Antibody substitutions against a DUF5666 domain-containing protein

The starting design is an antibody Fv that sits across strands and neighbouring loops of its target, a DUF5666 domain-containing protein from Hyphomonadaceae. All structures and binding changes described here come from a computational model, and none is measured.

Target sequence: MLRSAILGAAFLGLAAPALATTFTFETAKPVDDSRVTVIGTVWTCEGTVCTGDMDRKKVTLRDCKKIAKKTGEITSFKNDKYELSAEDIETCKASARD

Starting design: VH: QVQLQESGPGLVKPSETLSLTCTVSGFSVSNQFLHWVRQAPGKGLEWLGVIFSNIPLYYNTPFTSRLTISVDTSKNQFSLKLSSVTAADTAVYYCARSDGNALAHWGQGTLVTVSS VL: EIVLTQSPDFQSVTPKEKVTITCRASQSIDKYLHWYQQKPDQSPKLLIKHASESLSGIPSRFSGSGSGTDFTLTINSLEAEDAATYYCQQEFRFPLTFGQGTKLEIK

Structure prediction before any mutation:
């Protein structure tokens, strides 16, 4: 009964549909792994392009920096509505690991 | 089993739009790198572009103004439109899927002839 | 754009012989080169990825080597069924590009 109510309280799992938006980032060099996990997202990569779904609306410099530490230098980061500015891309490059 | 199949008109008139559909089975068109490649008769392979879900990622340079790649998730299909065609666009057109690197899965190809 | 130049364009070969096909890139592409086989009236088939990675279902007589700008596909002990056109393709940078192809015929 009580444990069933906890599973029933997984109504959070039945709640409003998640707002997953597809994000794309580009790297200066190809990413070897076809799948990369960073910032709680599994990114599918081909060559210099990686794509993943995140429950976010906008691209951020903070996320770019975390991605760059994992994958190396980032040359673009965007979704269908927002693109990280050229200024922020340059700042993000300083966080990348060679 | 992963399968891709091209379909569309085999004959297109000059200046019109070439339109092809790739129907896939064994996987969803979502979250896949999906490509179009063509091969003129007796010639080599020419890469046209790639889409991921509903985001066209790249079109090859000669085609940036004429090419549209799109996905229809409800039909599990993706499509190619090439506008303003000439005889130089006569080719076998292939759809393909990469497995996170190389083009591992190909359709059978469909010949499209551009002729008056 | 990265240009791939294959050699030779055409080769007539005898079964059981060793065949070597080369691909040269116009700039370094590290290991990001793939090889495909295309038989007449068929779709291309992936043989080798990342210059030298073997694939399930591909006969062991096919091997690849090289890095940077110079790459080689080797067929040890050619079979009659290997008569085909072979293409290299780079995935170092978009746009993806193919070599012009190497056609092998069986003597």
């Amino acid at each position: 009964m009580l444990r069933s109510a906890i599973l029933g309280a997984a109504f959070l799992g039945l709640a409003a549909p998640a707002l997953a938006t597809t994000f794309t980032f580009e790297t200066a060099k190809p990413v070897d792994d076809s799948r990369v996990t960073v910032i709680g997202t599994v990114w599918t990569c081909e060559g210099t392009v990686c794509t993943g779904d995140m429950d976010r609306k906008k691209v951020t410099l903070r996320d770019c920096k975390k991605i760059a530490k994992k994958t190396g230098e980032i040359t673009s980061f965007k979704n269908d509505k927002y693109e990280l500015s050229a200024e922020d891309i340059e700042t993000c490059k300083a966080s990348a690991r060679d | 089993q992963v399968q891709l199949q091209e379909s569309g008109p085999g004959l297109v008139k000059p200046s019109e739009t070439l339109s092809l559909t790739c129907t896939v089975s064994g996987f969803s068109v979502s979250n896949q790198f999906l490509h179009w490649v063509r091969q003129a008769p007796g010639k080599g392979l020419e890469w046209l572009g790639v889409i991921f879900s509903n985001i066209p990622l790249y079109y090859n340079t000669p085609f940036t103004s004429r090419l549209t790649i799109s996905v229809d998730t409800s039909k599990n299909q993706f499509s190619l439109k090439l506008s303003s065609v000439t005889a130089a666009d006569t080719a076998v057109y292939y759809c393909a899927r990469s497995d996170g690197n190389a083009l591992a899965h190909w359709g059978q190809g469909t010949l499209v002839t551009v002729s008056s | 754009e990265i240009v791939l130049t294959q050699s030779p364009d055409f080769q007539s070969v005898t079964p059981k012989e060793k065949v070597t096909i080369t691909c040269r890139a116009s700039q370094s592409i590290d290991k990001y080169l793939h090889w495909y086989q295309q038989k007449p009236d068929q779709s291309p088939k992936l043989l080798i990825k990342h210059a030298s990675e073997s694939l399930s279902g591909i006969p062991s007589r096919f091997s690849g080597s090289g890095s940077g700008t110079d790459f080689t596909l080797t067929i040890n002990s050619l079979e009659a069924e290997d008569a085909a056109t072979y293409y290299c393709q780079q995935e170092f940078r978009f746009p993806l590009t193919f070599g012009q192809g190497t056609k092998l015929e069986i003597k």

Antibody residues are marked HC for the heavy chain or LC for the light chain, and unmarked residues belong to the target. Numbering is sequential along each chain.

Much of the starting interface gathers around target Glu46. HC His35 and HC Ser98 hydrogen-bond to it, HC Phe33 lies across Thr44, Cys45 and Glu46, and LC Glu91 presses against it despite sharing its negative charge. From CDR-H2, HC Phe52 rests on Thr44 and Thr51, HC Ile55 on Thr22, and HC Leu57 on Val49, which LC Phe94 also contacts.

The light chain holds a target loop as well. LC Phe92 and LC Tyr32 lie against Pro30, while target Asp32 receives a hydrogen bond from LC Tyr32 and a salt bridge from LC Lys31. Each candidate is built on and compared with the current lead, the best design so far.

1. Does LC E91Y leave the antibody's affinity intact? No, predicted affinity drops, and the starting design remains the current lead. LC Glu91, in CDR-L3, sits against target Glu46, so a neutral replacement should relieve repulsion. Yet the tyrosine variant cannot be placed reliably on the target. One possibility is that the hydroxyl at the tip of its ring fits poorly in this space.

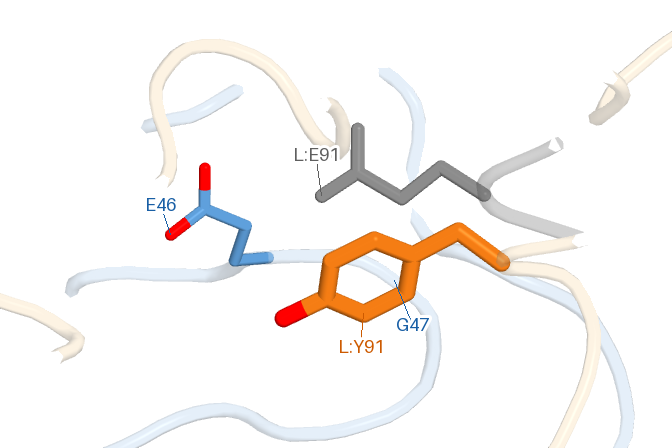
LC E91Y beside target Glu46 and Gly47, with the old side chain gray, the new one orange and target residues blue, as in all the close-ups. Only one of the repeated predictions is pictured each time, with dashes for its possible hydrogen bonds; the text follows the consensus of the predictions, so the two can differ.

2. What is the binding consequence of combining HC S98D, HC G100K and LC F92I? Predicted binding is reduced, and none of the three is kept. In CDR-H3, HC Ser98 hydrogen-bonds to Glu46 and HC Gly100 grazes Ser34, Cys45 and Glu46, while in CDR-L3, LC Phe92 covers Pro30. The new contacts are uncertain. Aspartate could repel Glu46, lysine could crowd the interface, and isoleucine lacks a flat face for the proline, but their effects cannot be separated.

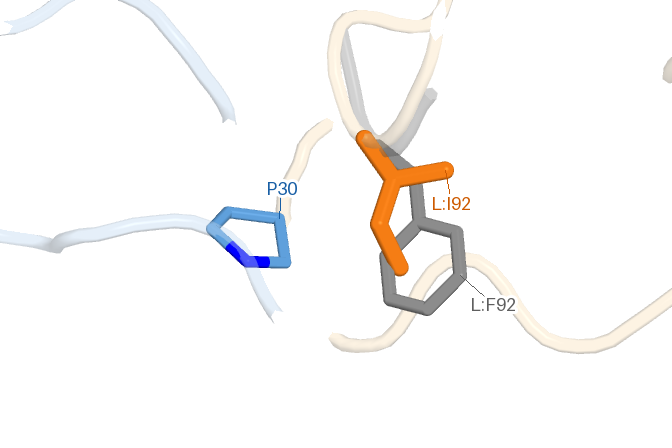
LC F92I near target Pro30, with the variant laid onto the earlier design's pose.

3. Should HC H35R be considered a gain-of-binding variant? No, it is predicted to lose binding and is set aside. HC His35, in CDR-H1, hydrogen-bonds to Glu46, whereas the arginine variant has no dependable pose. Arginine complements glutamate in charge, but it may be too long for a gap that histidine already spans.

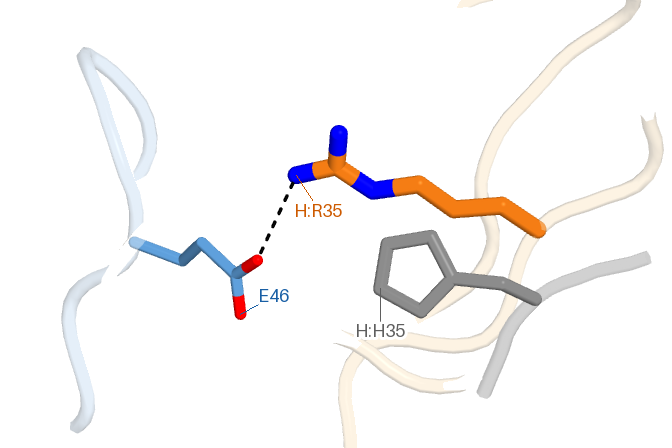
HC H35R with target Glu46.

4. Does HC N101R improve or worsen binding to the target? It worsens it in the model, so the current lead stands. HC Asn101, in CDR-H3, only brushes Glu46, and where the arginine would settle is unclear. Its bulk may cost more than any attraction to this acidic surface repays.

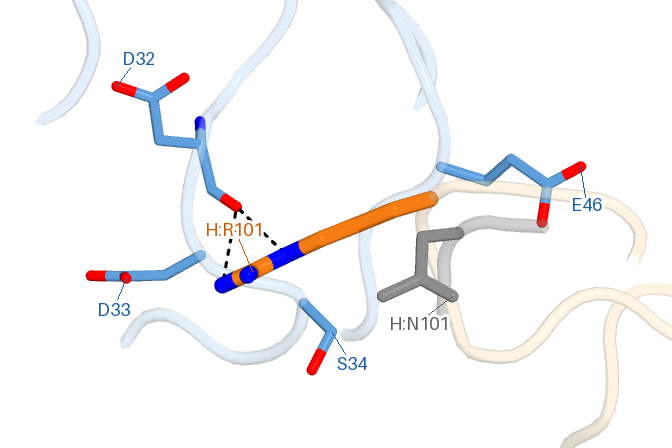
HC N101R with target Asp32, Asp33, Ser34 and Glu46.

5. Does HC Y58H leave affinity as it was? No, predicted affinity actually increases, and this candidate becomes the current lead. HC Tyr58, in CDR-H2, makes only glancing contact with target Glu26. Histidine both rests against that glutamate and hydrogen-bonds to it. The smaller ring may present its hydrogen-bond donor at a more comfortable distance or angle for the carboxylate.

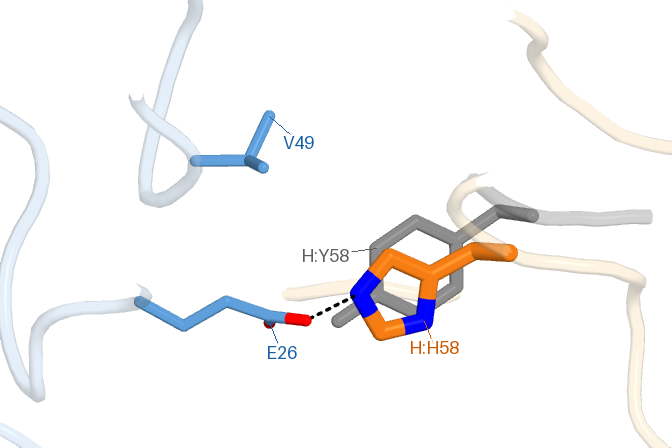
HC Y58H beside target Glu26 and Val49.

6. What does HC D99E mean for binding? Predicted binding is essentially unaltered, and the substitution is not carried forward. HC Asp99, in CDR-H3, has no lasting contact with the target, and the longer glutamate just reaches Glu46. Elsewhere, LC Glu91 gains a hydrogen bond to the backbone of Gly47 but stops pressing against Glu46. These shifts may roughly cancel.

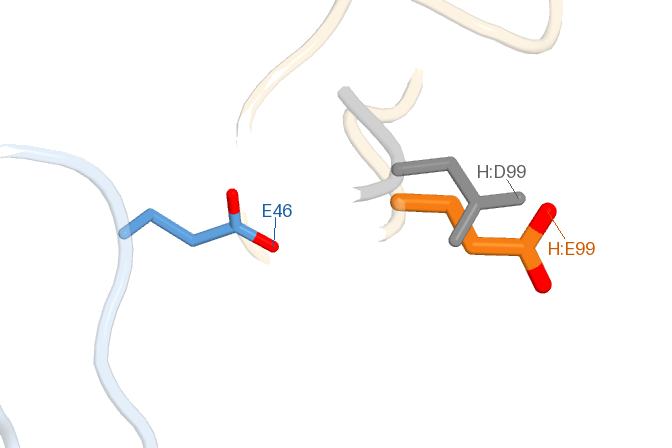
HC D99E near target Glu46.

7. Does LC Y32F count as a gain-of-binding variant? No, it shows a large predicted loss, and the tyrosine stays. LC Tyr32, in CDR-L1, lies against target Pro30 and Asp32 and hydrogen-bonds to the latter. Phenylalanine keeps the ring but lacks the hydroxyl, and no trustworthy pose emerges. So large an effect from so small a change suggests that the hydrogen bond is an important anchor.

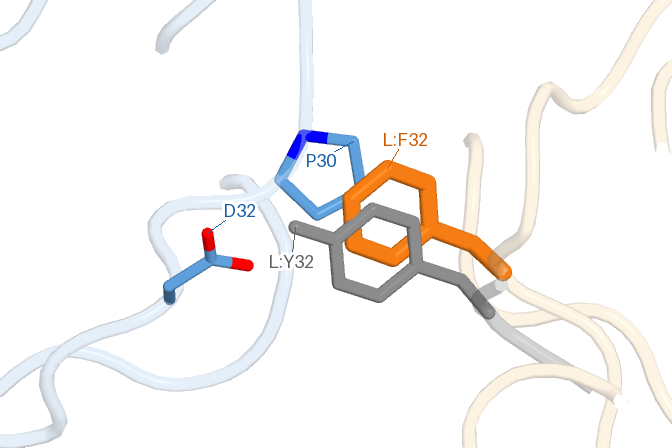
LC Y32F with target Pro30 and Asp32.

8. Can you tell whether HC F33H improves or worsens binding? It worsens predicted binding greatly and is dropped. In the current lead, HC Phe33 of CDR-H1 covers Thr44, Cys45, Glu46 and Val49. The histidine variant's placement is uncertain, but a smaller, more polar ring probably covers this stretch of strands less well.

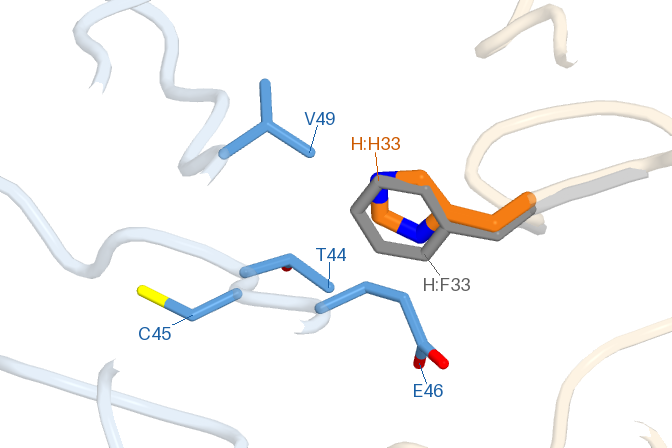
HC F33H, superimposed on the earlier design's pose, with target Thr44, Cys45, Glu46 and Val49.

9. Is affinity intact after LC Y32E? No, computed affinity falls sharply, and the current lead is unchanged. The substitution removes both the ring that meets Pro30 and the hydroxyl that bonds to target Asp32. The new arrangement is unresolved, but a charged glutamate cannot donate that hydrogen bond and would be expected to repel the aspartate.

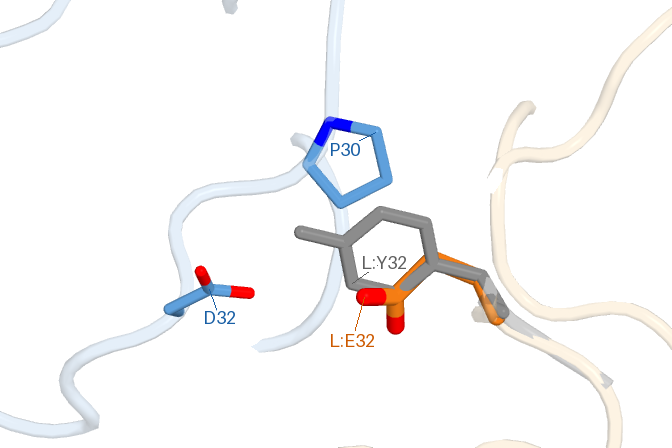
LC Y32E, laid onto the earlier design's pose, with target Pro30 and Asp32.

10. How does HC F33D affect binding to the target? Predicted binding is much reduced, so the phenylalanine is retained. Its broad contact with Thr44, Cys45, Glu46 and Val49 gives way to a complex that cannot be modelled with confidence. Aspartate is probably too short and polar to cover that surface, and it may also bring a negative charge close to Glu46.

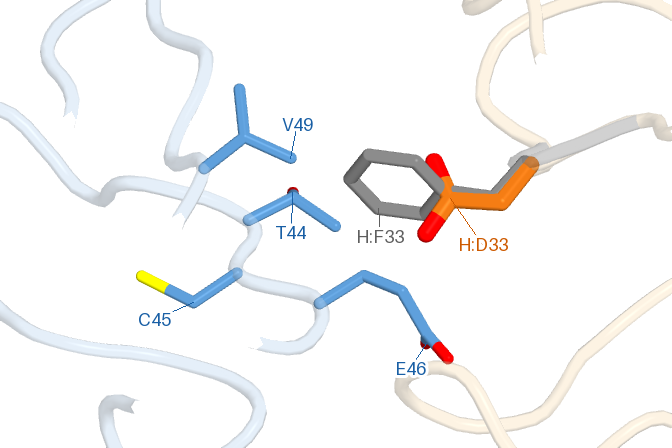
HC F33D, overlaid on the earlier design's pose, with target Thr44, Cys45, Glu46 and Val49.

11. Should HC G100E be regarded as a gain-of-binding variant? No, its predicted loss is large, and it is discarded. HC Gly100 lightly touches Glu46, and the glutamate variant finds no convincing pose. Charge repulsion is possible, but CDR-H3 may simply need glycine's small size or backbone freedom. That would also fit candidate 2, although its lysine came with other substitutions.

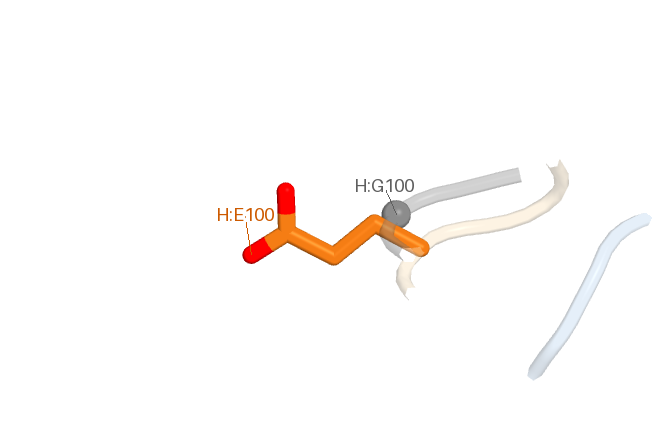
HC G100E, with no target residue close enough to be drawn.

12. Is binding better or worse with HC F33K? It is predicted to be far worse, and the current lead holds. Lysine could in principle pair with Glu46, but no reliable arrangement replaces the phenylalanine's contacts with Thr44, Cys45, Glu46 and Val49. Since histidine, aspartate and lysine all fare badly, this position appears to need a broad nonpolar ring more than a charge of either sign.

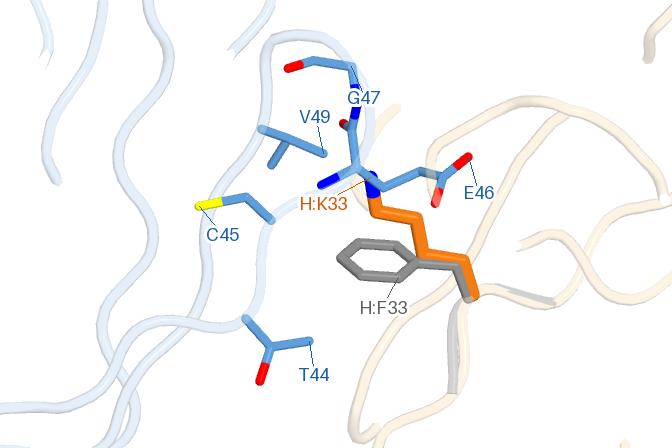
HC F33K, placed on the earlier design's pose, with target Thr44, Cys45, Glu46, Gly47 and Val49.

13. Does LC K31N preserve the antibody's affinity? No, modelled affinity drops steeply, and the lysine stays. LC Lys31, in CDR-L1, forms a salt bridge with target Asp32. The variant's contacts are uncertain, but asparagine is shorter and neutral and cannot make that ion pair. Together with the results at LC Tyr32, this points to target Asp32 as a key attachment point.

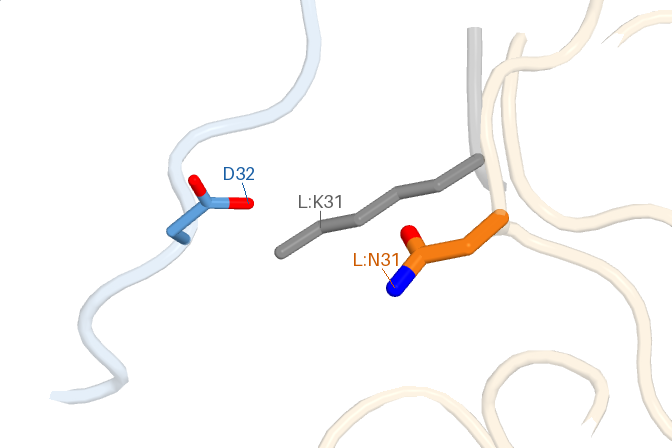
LC K31N beside target Asp32.

14. What is the binding consequence of LC D30E? Predicted binding is enhanced, and this candidate, which also carries HC Y58H, becomes the current lead. LC Asp30, in CDR-L1, makes no consistent target contact, whereas glutamate forms a salt bridge with Lys29. The extra methylene group seems to give the same charge the reach it needs. Meanwhile, the backbone of HC Gly100 gains a hydrogen bond to Glu46, and HC Asn101 loses one to the backbone of Gly47.

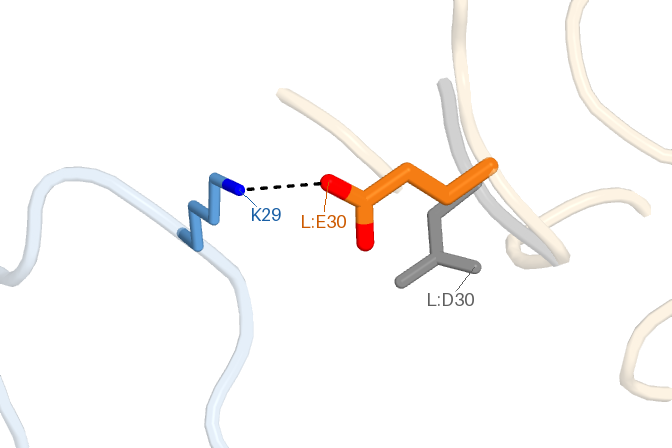
LC D30E with target Lys29.

15. Do HC Q32K, LC E91F and LC F94Y together make a gain-of-binding variant? Yes, the candidate gains predicted binding, and all three pass into the current lead. HC residue 32, in CDR-H1, has no stable target contact before or after. In CDR-L3, LC Phe91 lies against Glu46 and Gly47 as the glutamate did, but without the like charge, and LC Tyr94 keeps the contact with Val49. HC Asn101 regains its hydrogen bond to the Gly47 backbone, while the backbones of HC Gly100 and HC Asn101 lose theirs to Glu46. Relief of repulsion is plausible, but this candidate isolates no substitution, and tyrosine at LC 91 fared worse in candidate 1 despite also removing the charge.

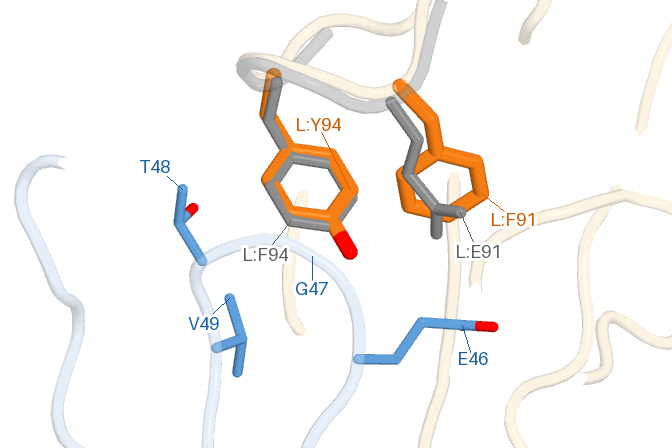
LC E91F and LC F94Y with target Glu46, Gly47, Thr48 and Val49.

16. Does the reversal LC Y94F improve or worsen binding? Neither, as it looks neutral in the model, so the current lead keeps tyrosine. Either ring rests on Val49. With phenylalanine, HC Ser98 gains close contact with Glu46 and the backbones of HC Asp99 and HC Asn101 hydrogen-bond to it, without clear benefit. The hydroxyl seems dispensable, which suggests that the previous gain owes more to LC E91F, HC Q32K or both.

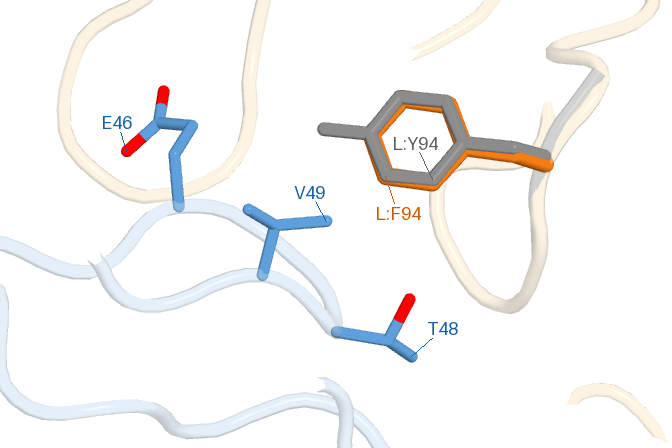
LC Y94F near target Glu46, Thr48 and Val49.

17. Does the reversal HC H58Y leave affinity intact? No, predicted affinity drops, and histidine is kept. HC His58 hydrogen-bonds to Glu26, but here tyrosine does too, while also lying against Glu26 and Val49. LC Arg93 even gains a hydrogen bond to the backbone of Ala28. The contacts do not explain the loss, although the preference for histidine agrees with candidate 5.

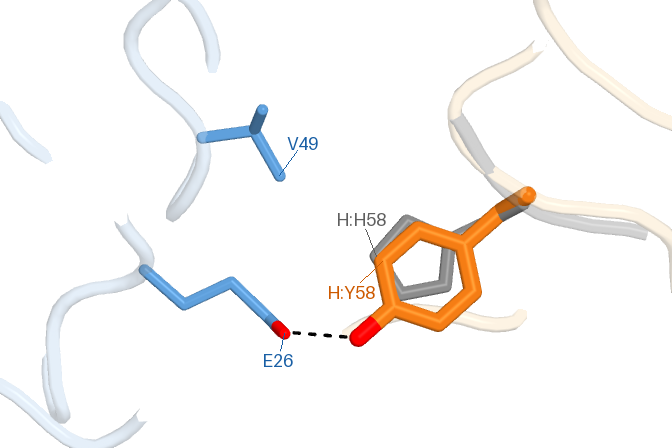
HC H58Y beside target Glu26 and Val49.

The best design overall is candidate 15, which carries HC Q32K, HC Y58H, LC D30E, LC E91F and LC F94Y. It is predicted to bind far better than the starting design, and its interface is modelled with confidence.

Final design: VH: QVQLQESGPGLVKPSETLSLTCTVSGFSVSNKFLHWVRQAPGKGLEWLGVIFSNIPLHYNTPFTSRLTISVDTSKNQFSLKLSSVTAADTAVYYCARSDGNALAHWGQGTLVTVSS VL: EIVLTQSPDFQSVTPKEKVTITCRASQSIEKYLHWYQQKPDQSPKLLIKHASESLSGIPSRFSGSGSGTDFTLTINSLEAEDAATYYCQQFFRYPLTFGQGTKLEIK

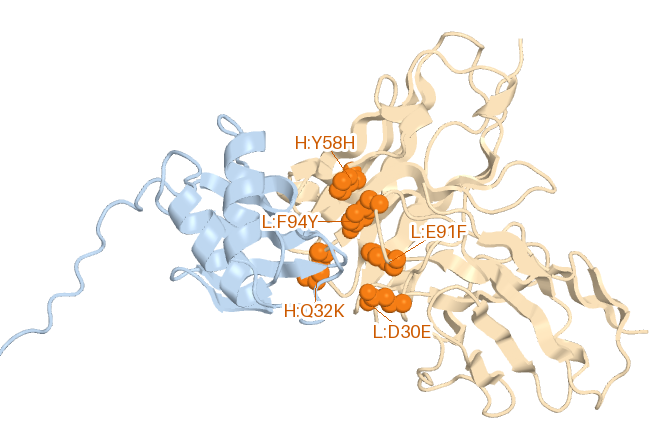
The whole final complex, with the target pale blue, the antibody pale orange and the side chains that differ from the start as orange spheres.

What does this target want from a binder? Over its strands, the predictions favor nonpolar cover, notably phenylalanine at HC 33 against Thr44, Cys45 and Glu46. HC Phe52, HC Ile55 and HC Leu57 extend that cover, though none was varied, and either phenylalanine or tyrosine serves at LC 94 against Val49. Beside Glu26, histidine is preferred to tyrosine at HC 58.

Along the target loop from Lys29 to Asp32, the predictions favor matched polar partners with enough reach: LC Glu30 for Lys29, and both LC Lys31 and the hydroxyl of LC Tyr32 for Asp32. The rings of LC Tyr32 and LC Phe92 cover Pro30. Around Glu46 and Gly47, the best design keeps compact residues in HC Ser98, HC Gly100 and HC Asn101, and places phenylalanine at LC 91, whose separate contribution is untested.

The predictions argue against polar or charged replacements for HC Phe33, against weakening either partner of target Asp32, and against glutamate at HC 100 or tyrosine at LC 91. They also disfavor arginine at HC 35 or HC 101, which suggests that an opposite charge helps on this target only where the side chain also fits.